The target was mediator of RNA polymerase II transcription subunit 11-like, from Pteriomorphia.

Target sequence: MAEGPVARLQQLENIEKDIATAIQSAGQALQELAKDKPVLKQVETHTTNFMKILMEVEKKLTQQINYLTQVSTGKFSRPMIQALQ
Starting binder, a 90-residue minibinder: EEEEEEEEEAVKELLAALAEAKEEGLHGFGGAFVLLIEAFIAAGDDEEEKEELKEKASELFEELKEELEEIIKKFKKAKKELEEELEEEE

Backbone model:
């Protein structure tokens, strides 16, 4: 799957945003736990969202690693890499 | 032609950053955090257990946060390097 440099940067930005959101979701679960009367449904919601986002991050990381590993092992020549980007 | 070599180097650094991020075991840390939260919910009226689980979850969260922020820094560095190469080609 060939991507240009701008599209590659967008994919990296999406991963950064997802990581930041995952941190926020985990923090929100702890903030709810710190309350005098935590709403356990809210804790479950934040925790579920955290894990969902974290799994998406790992999926996206794997896709980027697979692509870059192919170009690093020389499966594509330099001119072909330029054409795909 | 030097531009082509600089793009390859930026791609290699991005690959190294991504591989390091994956090695941190994000799903393992995330899973441990979720298990502690679920144990908190299951503890019911045992306030001593709930407080202990909350403290353990907070400690694990701080460790996870540091790892994720380090990954974000590596992504920002790799992204900045790629952006600089794109500007030089314009």
């Amino acid at each position: 799957m060939a991507e240009g440099p701008v599209a590659r940067l967008q994919q990296l930005e999406n991963i950064e945003k997802d990581i930041a959101t995952a941190i926020q979701s985990a923090g929100q679960a702890l903030q709810e736990l710190a309350k005098d009367k935590p709403v356990l449904k809210q804790v479950e919601t934040h925790t579920t969202n955290f894990m969902k986002i974290l799994m998406e991050v790992e999926k996206k990381l794997t896709q980027q690693i697979n692509y870059l590993t192919q170009v690093s092992t020389g499966k594509f020549s330099r001119p072909m890499i330029q054409a795909l980007q | 032609e030097e531009e082509e070599e600089e793009e390859e180097e930026a791609v290699k650094e991005l690959l190294a950053a991504l591989a390091e991020a994956k090695e941190e075991g994000l799903h393992g840390f995330g899973g441990a955090f979720v298990l502690l939260i679920e144990a908190f919910i299951a503890a019911g009226d045992d306030e001593e257990e709930k407080e202990e689980l909350k403290e353990k979850a907070s400690e694990l969260f701080e460790e996870l946060k540091e790892e994720l922020e380090e990954i974000i820094k590596k992504f920002k560095k790799a992204k900045k390097e790629l952006e600089e190469e794109l500007e030089e080609e314009e």

Every structure and every binding outcome below was computed, and nothing was measured in the laboratory.

The first design carried a single substitution, E4D, near the start of the binder's helix 1. It ranked about level with the starting binder, which stayed the running best. Neither version gave a pose settled enough to assign contacts to residue 4. Aspartate keeps the negative charge of glutamate on a shorter side chain, so the change was a small one, and the model offered no interface detail with which to judge it further.

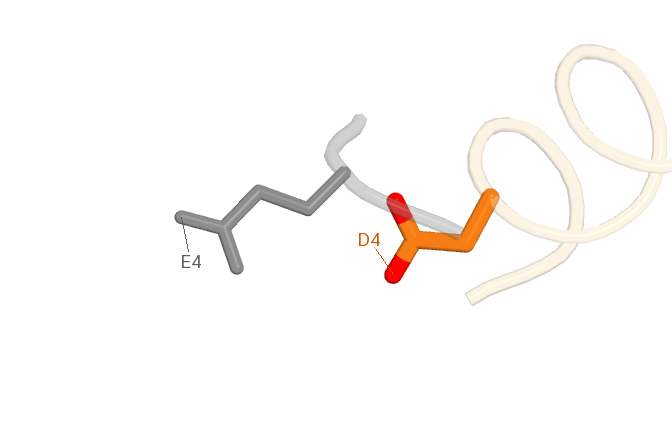
Close-up of E4D, with the old side chain gray and the new one orange, the old binder laid onto the new pose, and no target residue (these would be blue) close enough to be drawn. Dashes in these pictures mark polar contacts in a single prediction; the discussion ignores those that don't recur across predictions.

Next came F33L + S58M + K65R + K79E, one substitution in helix 1 and three in helix 2. The combination was inferior by the score, and the starting binder was kept. Again there was no reliable pose before or after, so the contacts could not explain the drop. F33L trimmed an aromatic ring to a smaller aliphatic chain, S58M replaced a small polar residue with a longer, greasier one, K65R kept its positive charge, and K79E reversed one. The four were changed together, so none can be singled out.

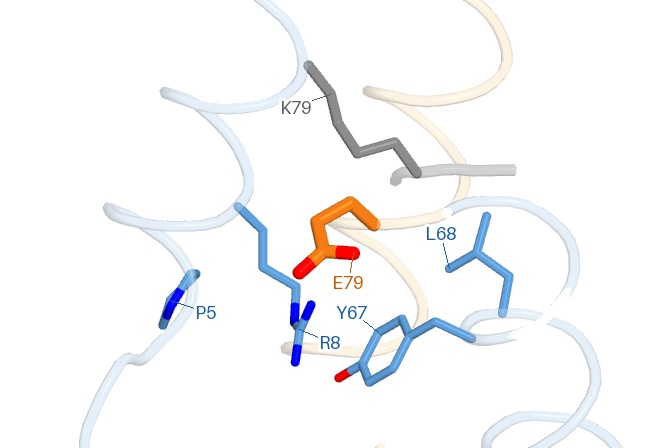
Close-up of K79E, with the old binder laid onto the new pose and the target's P5, R8, Y67 and L68 drawn.

The following design returned to position 4 with E4H, exchanging an acidic side chain for an imidazole ring. The change was predicted to be neutral, and the running best did not move. Histidine removes glutamate's negative charge, yet no dependable contact could be assigned to either residue. The contacts therefore give no reason for the result.

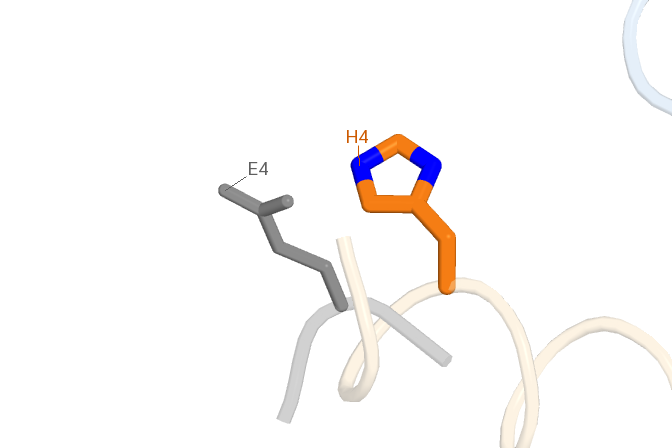
Close-up of E4H, with the old binder laid onto the new pose and no target residue close enough to be drawn.

F75I was then tried alone, in helix 2 of the starting binder. Predicted affinity rose, and this design became the running best. F75 had belonged to a complex without a trustworthy pose. With isoleucine in its place the model settled, and I75 packed against the target's L12. Both side chains are hydrophobic, so the gain was not simply a matter of adding grease. The smaller aliphatic chain may fit better beside leucine, though that is an inference, since there was no reliable earlier pose for comparison.

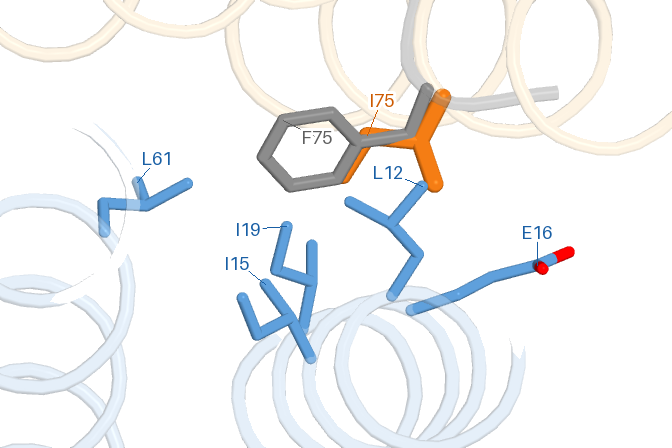
Close-up of F75I, with the target's L12, I15, E16, I19 and L61 drawn.

On that background, E1P + E8T + L68M changed the loop at the binder's first residue, an early position in helix 1 and a buried position in helix 2. The set was computed to be neutral, and the F75I design was retained. Residues 1 and 8 had no steady contact with the target before or after. At 68, leucine and methionine both packed on the target's I19 and I23, as might be expected when one hydrophobic side chain replaces another. Elsewhere, the binder's L82 gained packing on the target's R8, while its I41 lost packing on the target's E44.

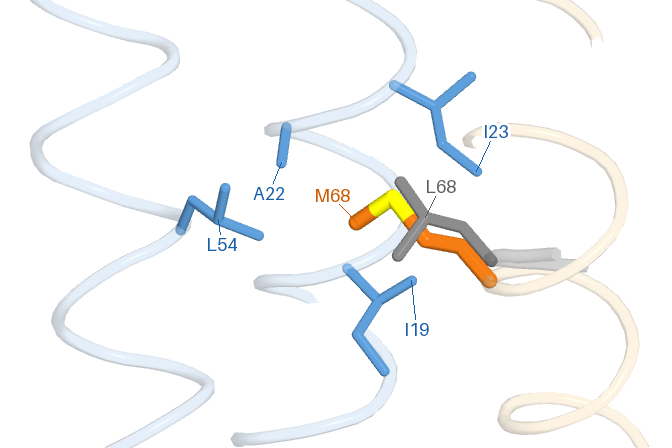
Close-up of L68M, with the target's I19, A22, I23 and L54 drawn.

L14I + A19L + F33L altered three positions along helix 1. Together they were predicted to be tolerated, with no clear change in rank, and were not carried forward. Residue 14 switched its packing from the target's L12 to its L68. The larger L19 packed on the target's I65, which A19 had only grazed. F33 had packed on the target's A26, L30 and F50, but L33 kept only F50. The binder's L82 also picked up the target's R8, and its I41 let go of E44. A plausible reading is that contact gained at 19 offset contact lost at 33, but the joint test cannot prove it.

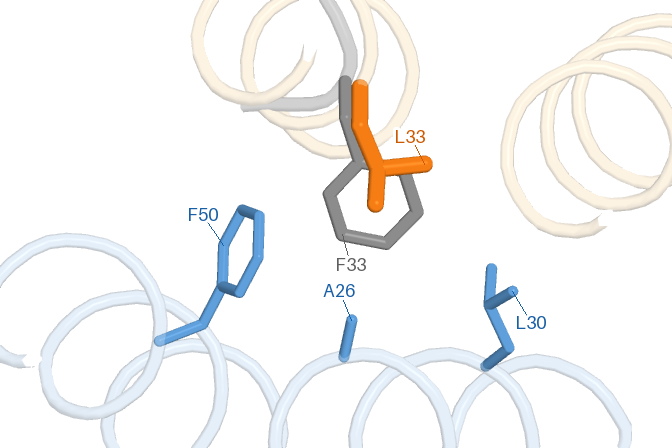
Close-up of F33L, with the target's A26, L30 and F50 drawn.

The next set was E1K + I37M + F40M + L82M. It was computed to be unfavorable, and the running best stayed in place. K1 made no steady contact, just like E1. M37 kept the target's T47 and added L30 and L33, M40 still packed on L33, and M82 kept L9 and added R8. The binder's K79, however, lost its packing on the target's E13. The contact list looks richer rather than poorer, so it does not account for the decline. Flexible methionines may have been costly to order, but that is only a possibility.

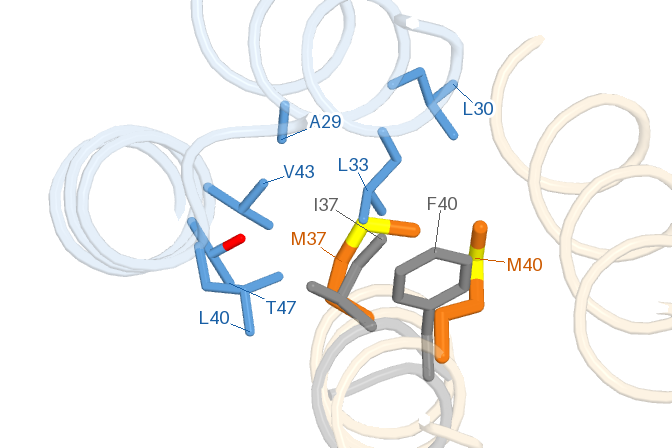
Close-up of I37M and F40M, with the target's A29, L30, L33, L40, V43 and T47 drawn.

I41R + S58F + I75H put a charge, an aromatic ring and a polar ring at three positions. The combination was predicted to be severely damaging, and it was dropped. Before it, I41 packed on the target's L40 and E44, S58 lightly touched L30, and I75 packed on L12. Afterwards the pose was too uncertain to credit any of these residues with a contact. Placing polar or charged groups where aliphatic ones had packed is a likely contributor, although the three effects were not separated.

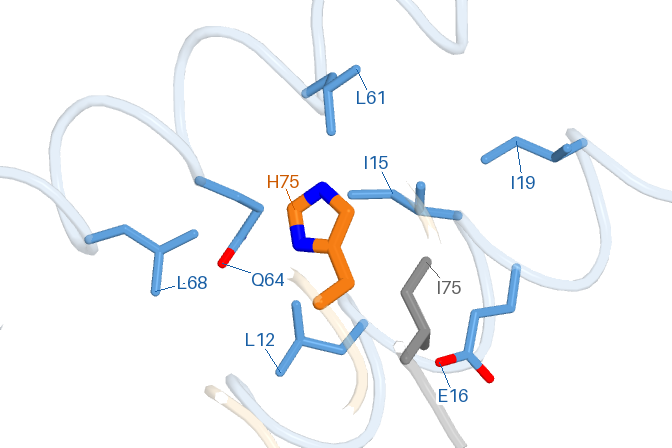
Close-up of I75H, with the target's L12, I15, E16, I19, L61, Q64 and L68 drawn.

Still working from the F75I design, E8L + F40Y + L68M + L82I changed two positions in each helix. The set was superior by the score, and all four substitutions were carried forward. L8 packed on the target's S72, where E8 had made no steady contact. Y40 kept the target's L33 and added L40, M68 held I19 and I23, and I82 held L9. The new contacts at 8 and 40 may have helped, but the four changes arrived together and share the credit.

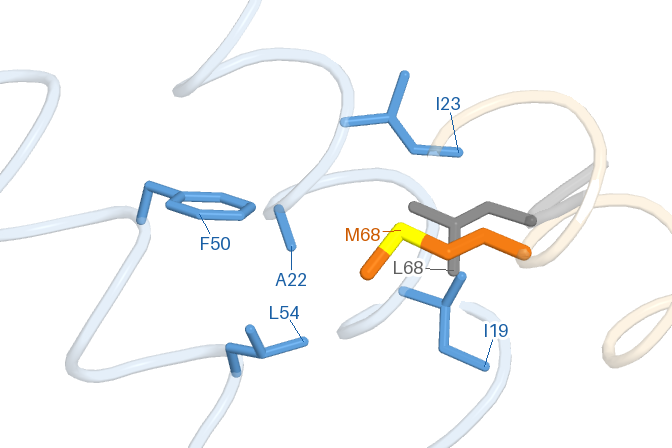
Close-up of L68M, with the target's I19, A22, I23, F50 and L54 drawn.

A78I + E85L + E89N then modified the second half of helix 2. Predicted affinity rose by a large margin, and the three substitutions joined the running best. None of the original residues had touched the target steadily, and the replacements made only light contacts: I78 with the target's L12 and L68, L85 with L84, and N89 with R78 and Q85. Elsewhere, the binder's A19 gained packing on I65 and its K22 on L61, while L14 lost L68 and L15 lost I65. The binder's E23 also came close to the target's E58, a pairing of like charges. Such slight direct contacts do not fully explain so large a rise. Removing two negative charges from a very acidic binder may have contributed.

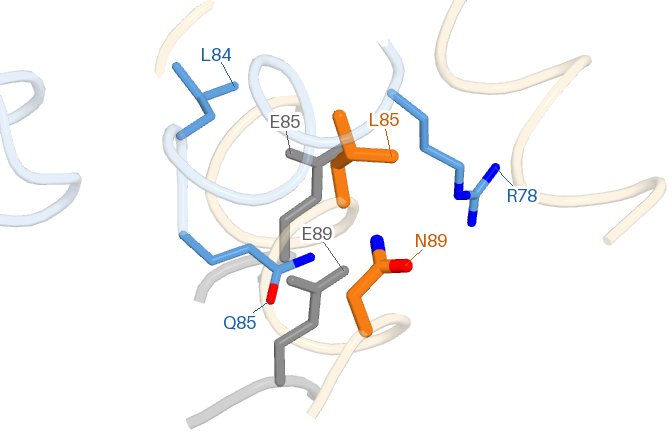
Close-up of E89N and E85L, with the target's R78, L84 and Q85 drawn.

F33W + L36K + L86I followed, two substitutions in helix 1 and one near the end of helix 2. They were predicted to be neutral as a group, and the running best was unchanged. W33 kept the target's A26, L30 and F50 and added A29 and T47, as a larger aromatic could. Residue 36 had no steady contact as either leucine or lysine. I86 retained packing on the target's P5 but lost Q85. More contact at 33 did not bring a better rank here.

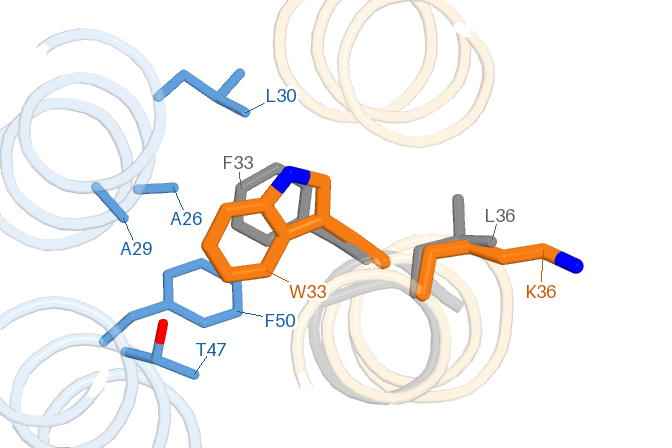
Close-up of F33W and L36K, with the target's A26, A29, L30, T47 and F50 drawn.

E67V was tested by itself in helix 2. It ranked about the same as its parent and was not adopted. Neither glutamate nor valine touched the target steadily, so exchanging a charged side chain for a hydrophobic one changed nothing visible at the interface. That fits the flat result.

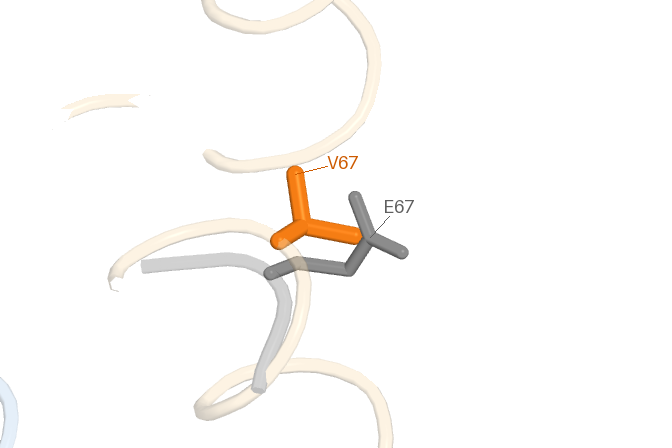
Close-up of E67V, with no target residue close enough to be drawn.

K12N + F33W + E63K brought tryptophan back to position 33 in different company. Taken together the changes were predicted to be tolerated, without a gain, and the running best remained. K12 had packed on the target's T73, whereas N12 hydrogen-bonded to S72. W33 again kept A26, L30 and F50 and added A29. Residue 63 was free of steady contact either way. The binder's K22 lost its salt bridge with the target's E58. Gains and losses may have balanced, though the grouping leaves that unproven.

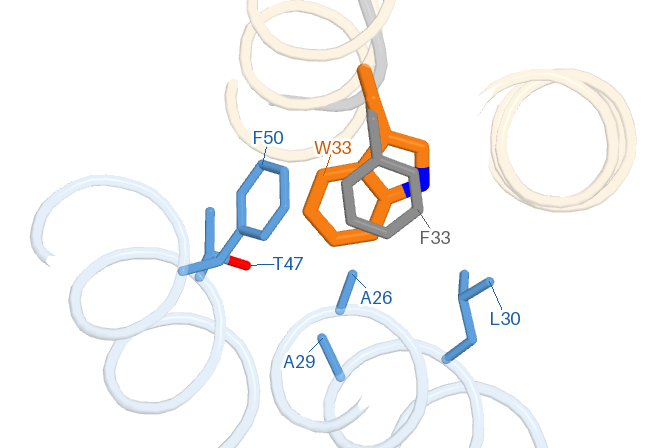
Close-up of F33W, with the target's A26, A29, L30, T47 and F50 drawn.

L8Y + K79N + L85I combined one change in helix 1 with two in helix 2. The design was far inferior by the score, and it was set aside. Y8 packed on the target's S72, T73, G74 and F76 and hydrogen-bonded to the backbone of S72 and T73, while I85 packed on F76. On the other side of the ledger, N79 kept packing on the target's L9 and L12 but lost both packing and a salt bridge with E16. The binder's K22 lost its salt bridge with E58, M68 lost L54, and I82 lost L9. Asparagine carries no charge to pair with E16, so K79N is a plausible part of the loss, but not an isolated one.

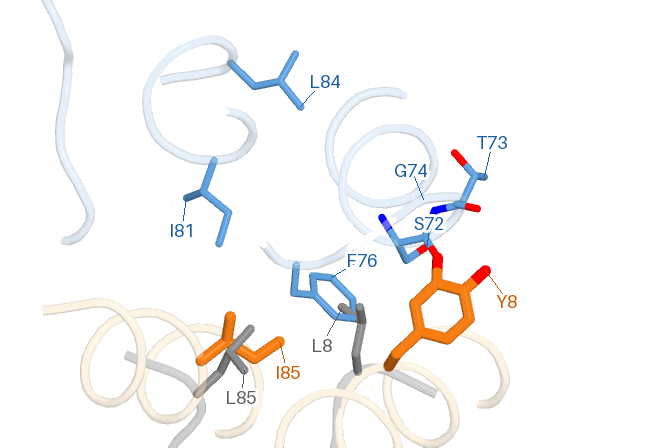
Close-up of L8Y and L85I, with the target's S72, T73, G74, F76, I81 and L84 drawn.

L15V + Y40L + S58A + F61L reduced side-chain size at four positions. Predicted affinity fell, and the running best was kept. V15 held the target's L68 and added I65 and T69. L40 kept L33 but lost L40 of the target, A58 lost the light touch on L30, and L61 kept A26 and L30 but gave up I23 and G27. Nearby, I37 traded the target's T47 for L33, A57 gained L30, I41 lost E44 and M68 lost L54. Losing two aromatic rings may have thinned the packing, but which change mattered most is unknown.

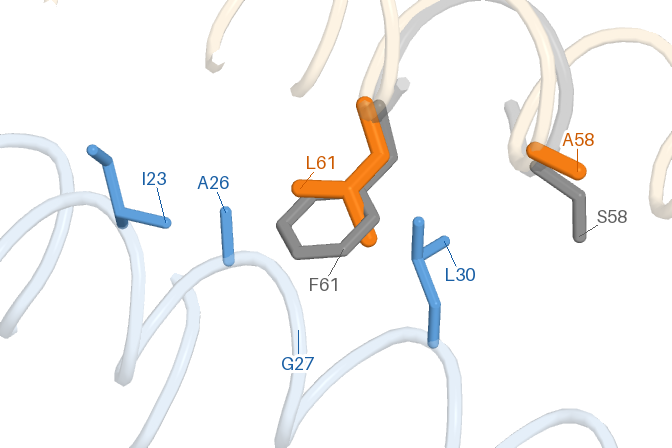
Close-up of F61L and S58A, with the target's I23, A26, G27 and L30 drawn.

L8I + L18A + L26I + I72T altered three leucines in helix 1 and an isoleucine in helix 2. The group was computed to be unfavorable, and none of it was carried forward. I8 lost steady contact with the target's S72. A18 kept I65 but not L61, I26 kept L54 but not V57 or E58, and T72 only brushed E16 and I19, on which I72 had packed. The binder's I75 gained I15 and its I82 gained P5 and R8, while L15 lost L68, A19 lost I65 and K22 lost its salt bridge with E58. Less hydrophobic surface at 18 and 72 is a reasonable partial explanation.

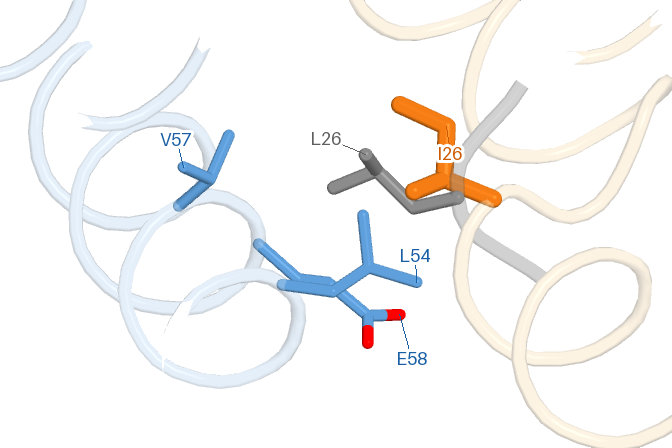
Close-up of L26I, with the target's L54, V57 and E58 drawn.

The overall best was the design carrying F75I, then E8L + F40Y + L68M + L82I, then A78I + E85L + E89N. It ranked far above the starting binder, and its modelled interface was confident.

Final binder: EEEEEEELEAVKELLAALAEAKEEGLHGFGGAFVLLIEAYIAAGDDEEEKEELKEKASELFEELKEEMEEIIKKIKKIKKEIEELLEENE

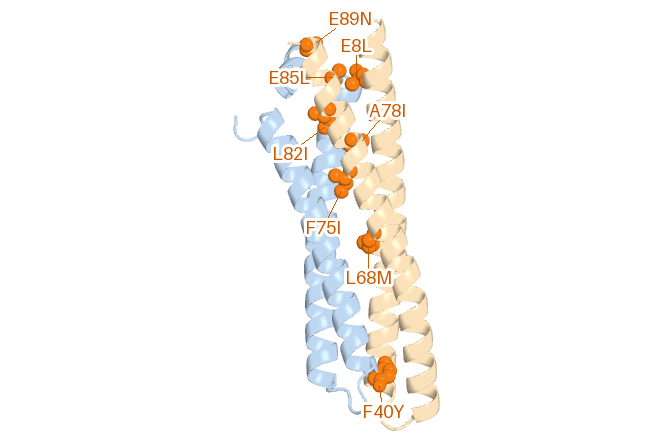
The whole final complex, with the target pale blue, the binder pale orange, and the side chains that differ from the start shown as orange spheres.

For this target, the predictions favor a two-helix binder with a largely hydrophobic face. In helix 1, L18, L26, F33, V34, I37, Y40 and I41 line the contact surface. In helix 2, F61, L64, M68, I71, I72, I75 and I82 do the same, meeting target residues such as L9, L12, I19, I23, L30 and F50. Position 75 has the clearest evidence: isoleucine outranked phenylalanine in a test of that change alone, and histidine appeared in a group that fell sharply.

Elsewhere the lessons are softer. Position 68 accepted leucine or methionine. Position 33 gained nothing from tryptophan, and leucine there appeared in one neutral and one inferior group. At 40, tyrosine came with an improvement, while methionine and leucine came with declines. Leucine at 8 also arrived with an improvement, whereas tyrosine and isoleucine fell in losing groups.

Charge seems useful at the edges, where the target offers acidic partners: K22 pairs with E58, and K76 and K79 pair with E16. Both replacements of K79, by glutamate and by asparagine, occurred in designs that ranked lower, so keeping lysine there is the cautious choice. The binder's E23 lies near the target's E58 and could be worth testing without its negative charge. Position 4 tolerated aspartate and histidine in the starting binder, before any settled pose, and position 67 tolerated valine.

The predictions advise against placing polar or charged side chains in the hydrophobic face, trimming several of its large residues at once, or judging a design by its number of contacts alone.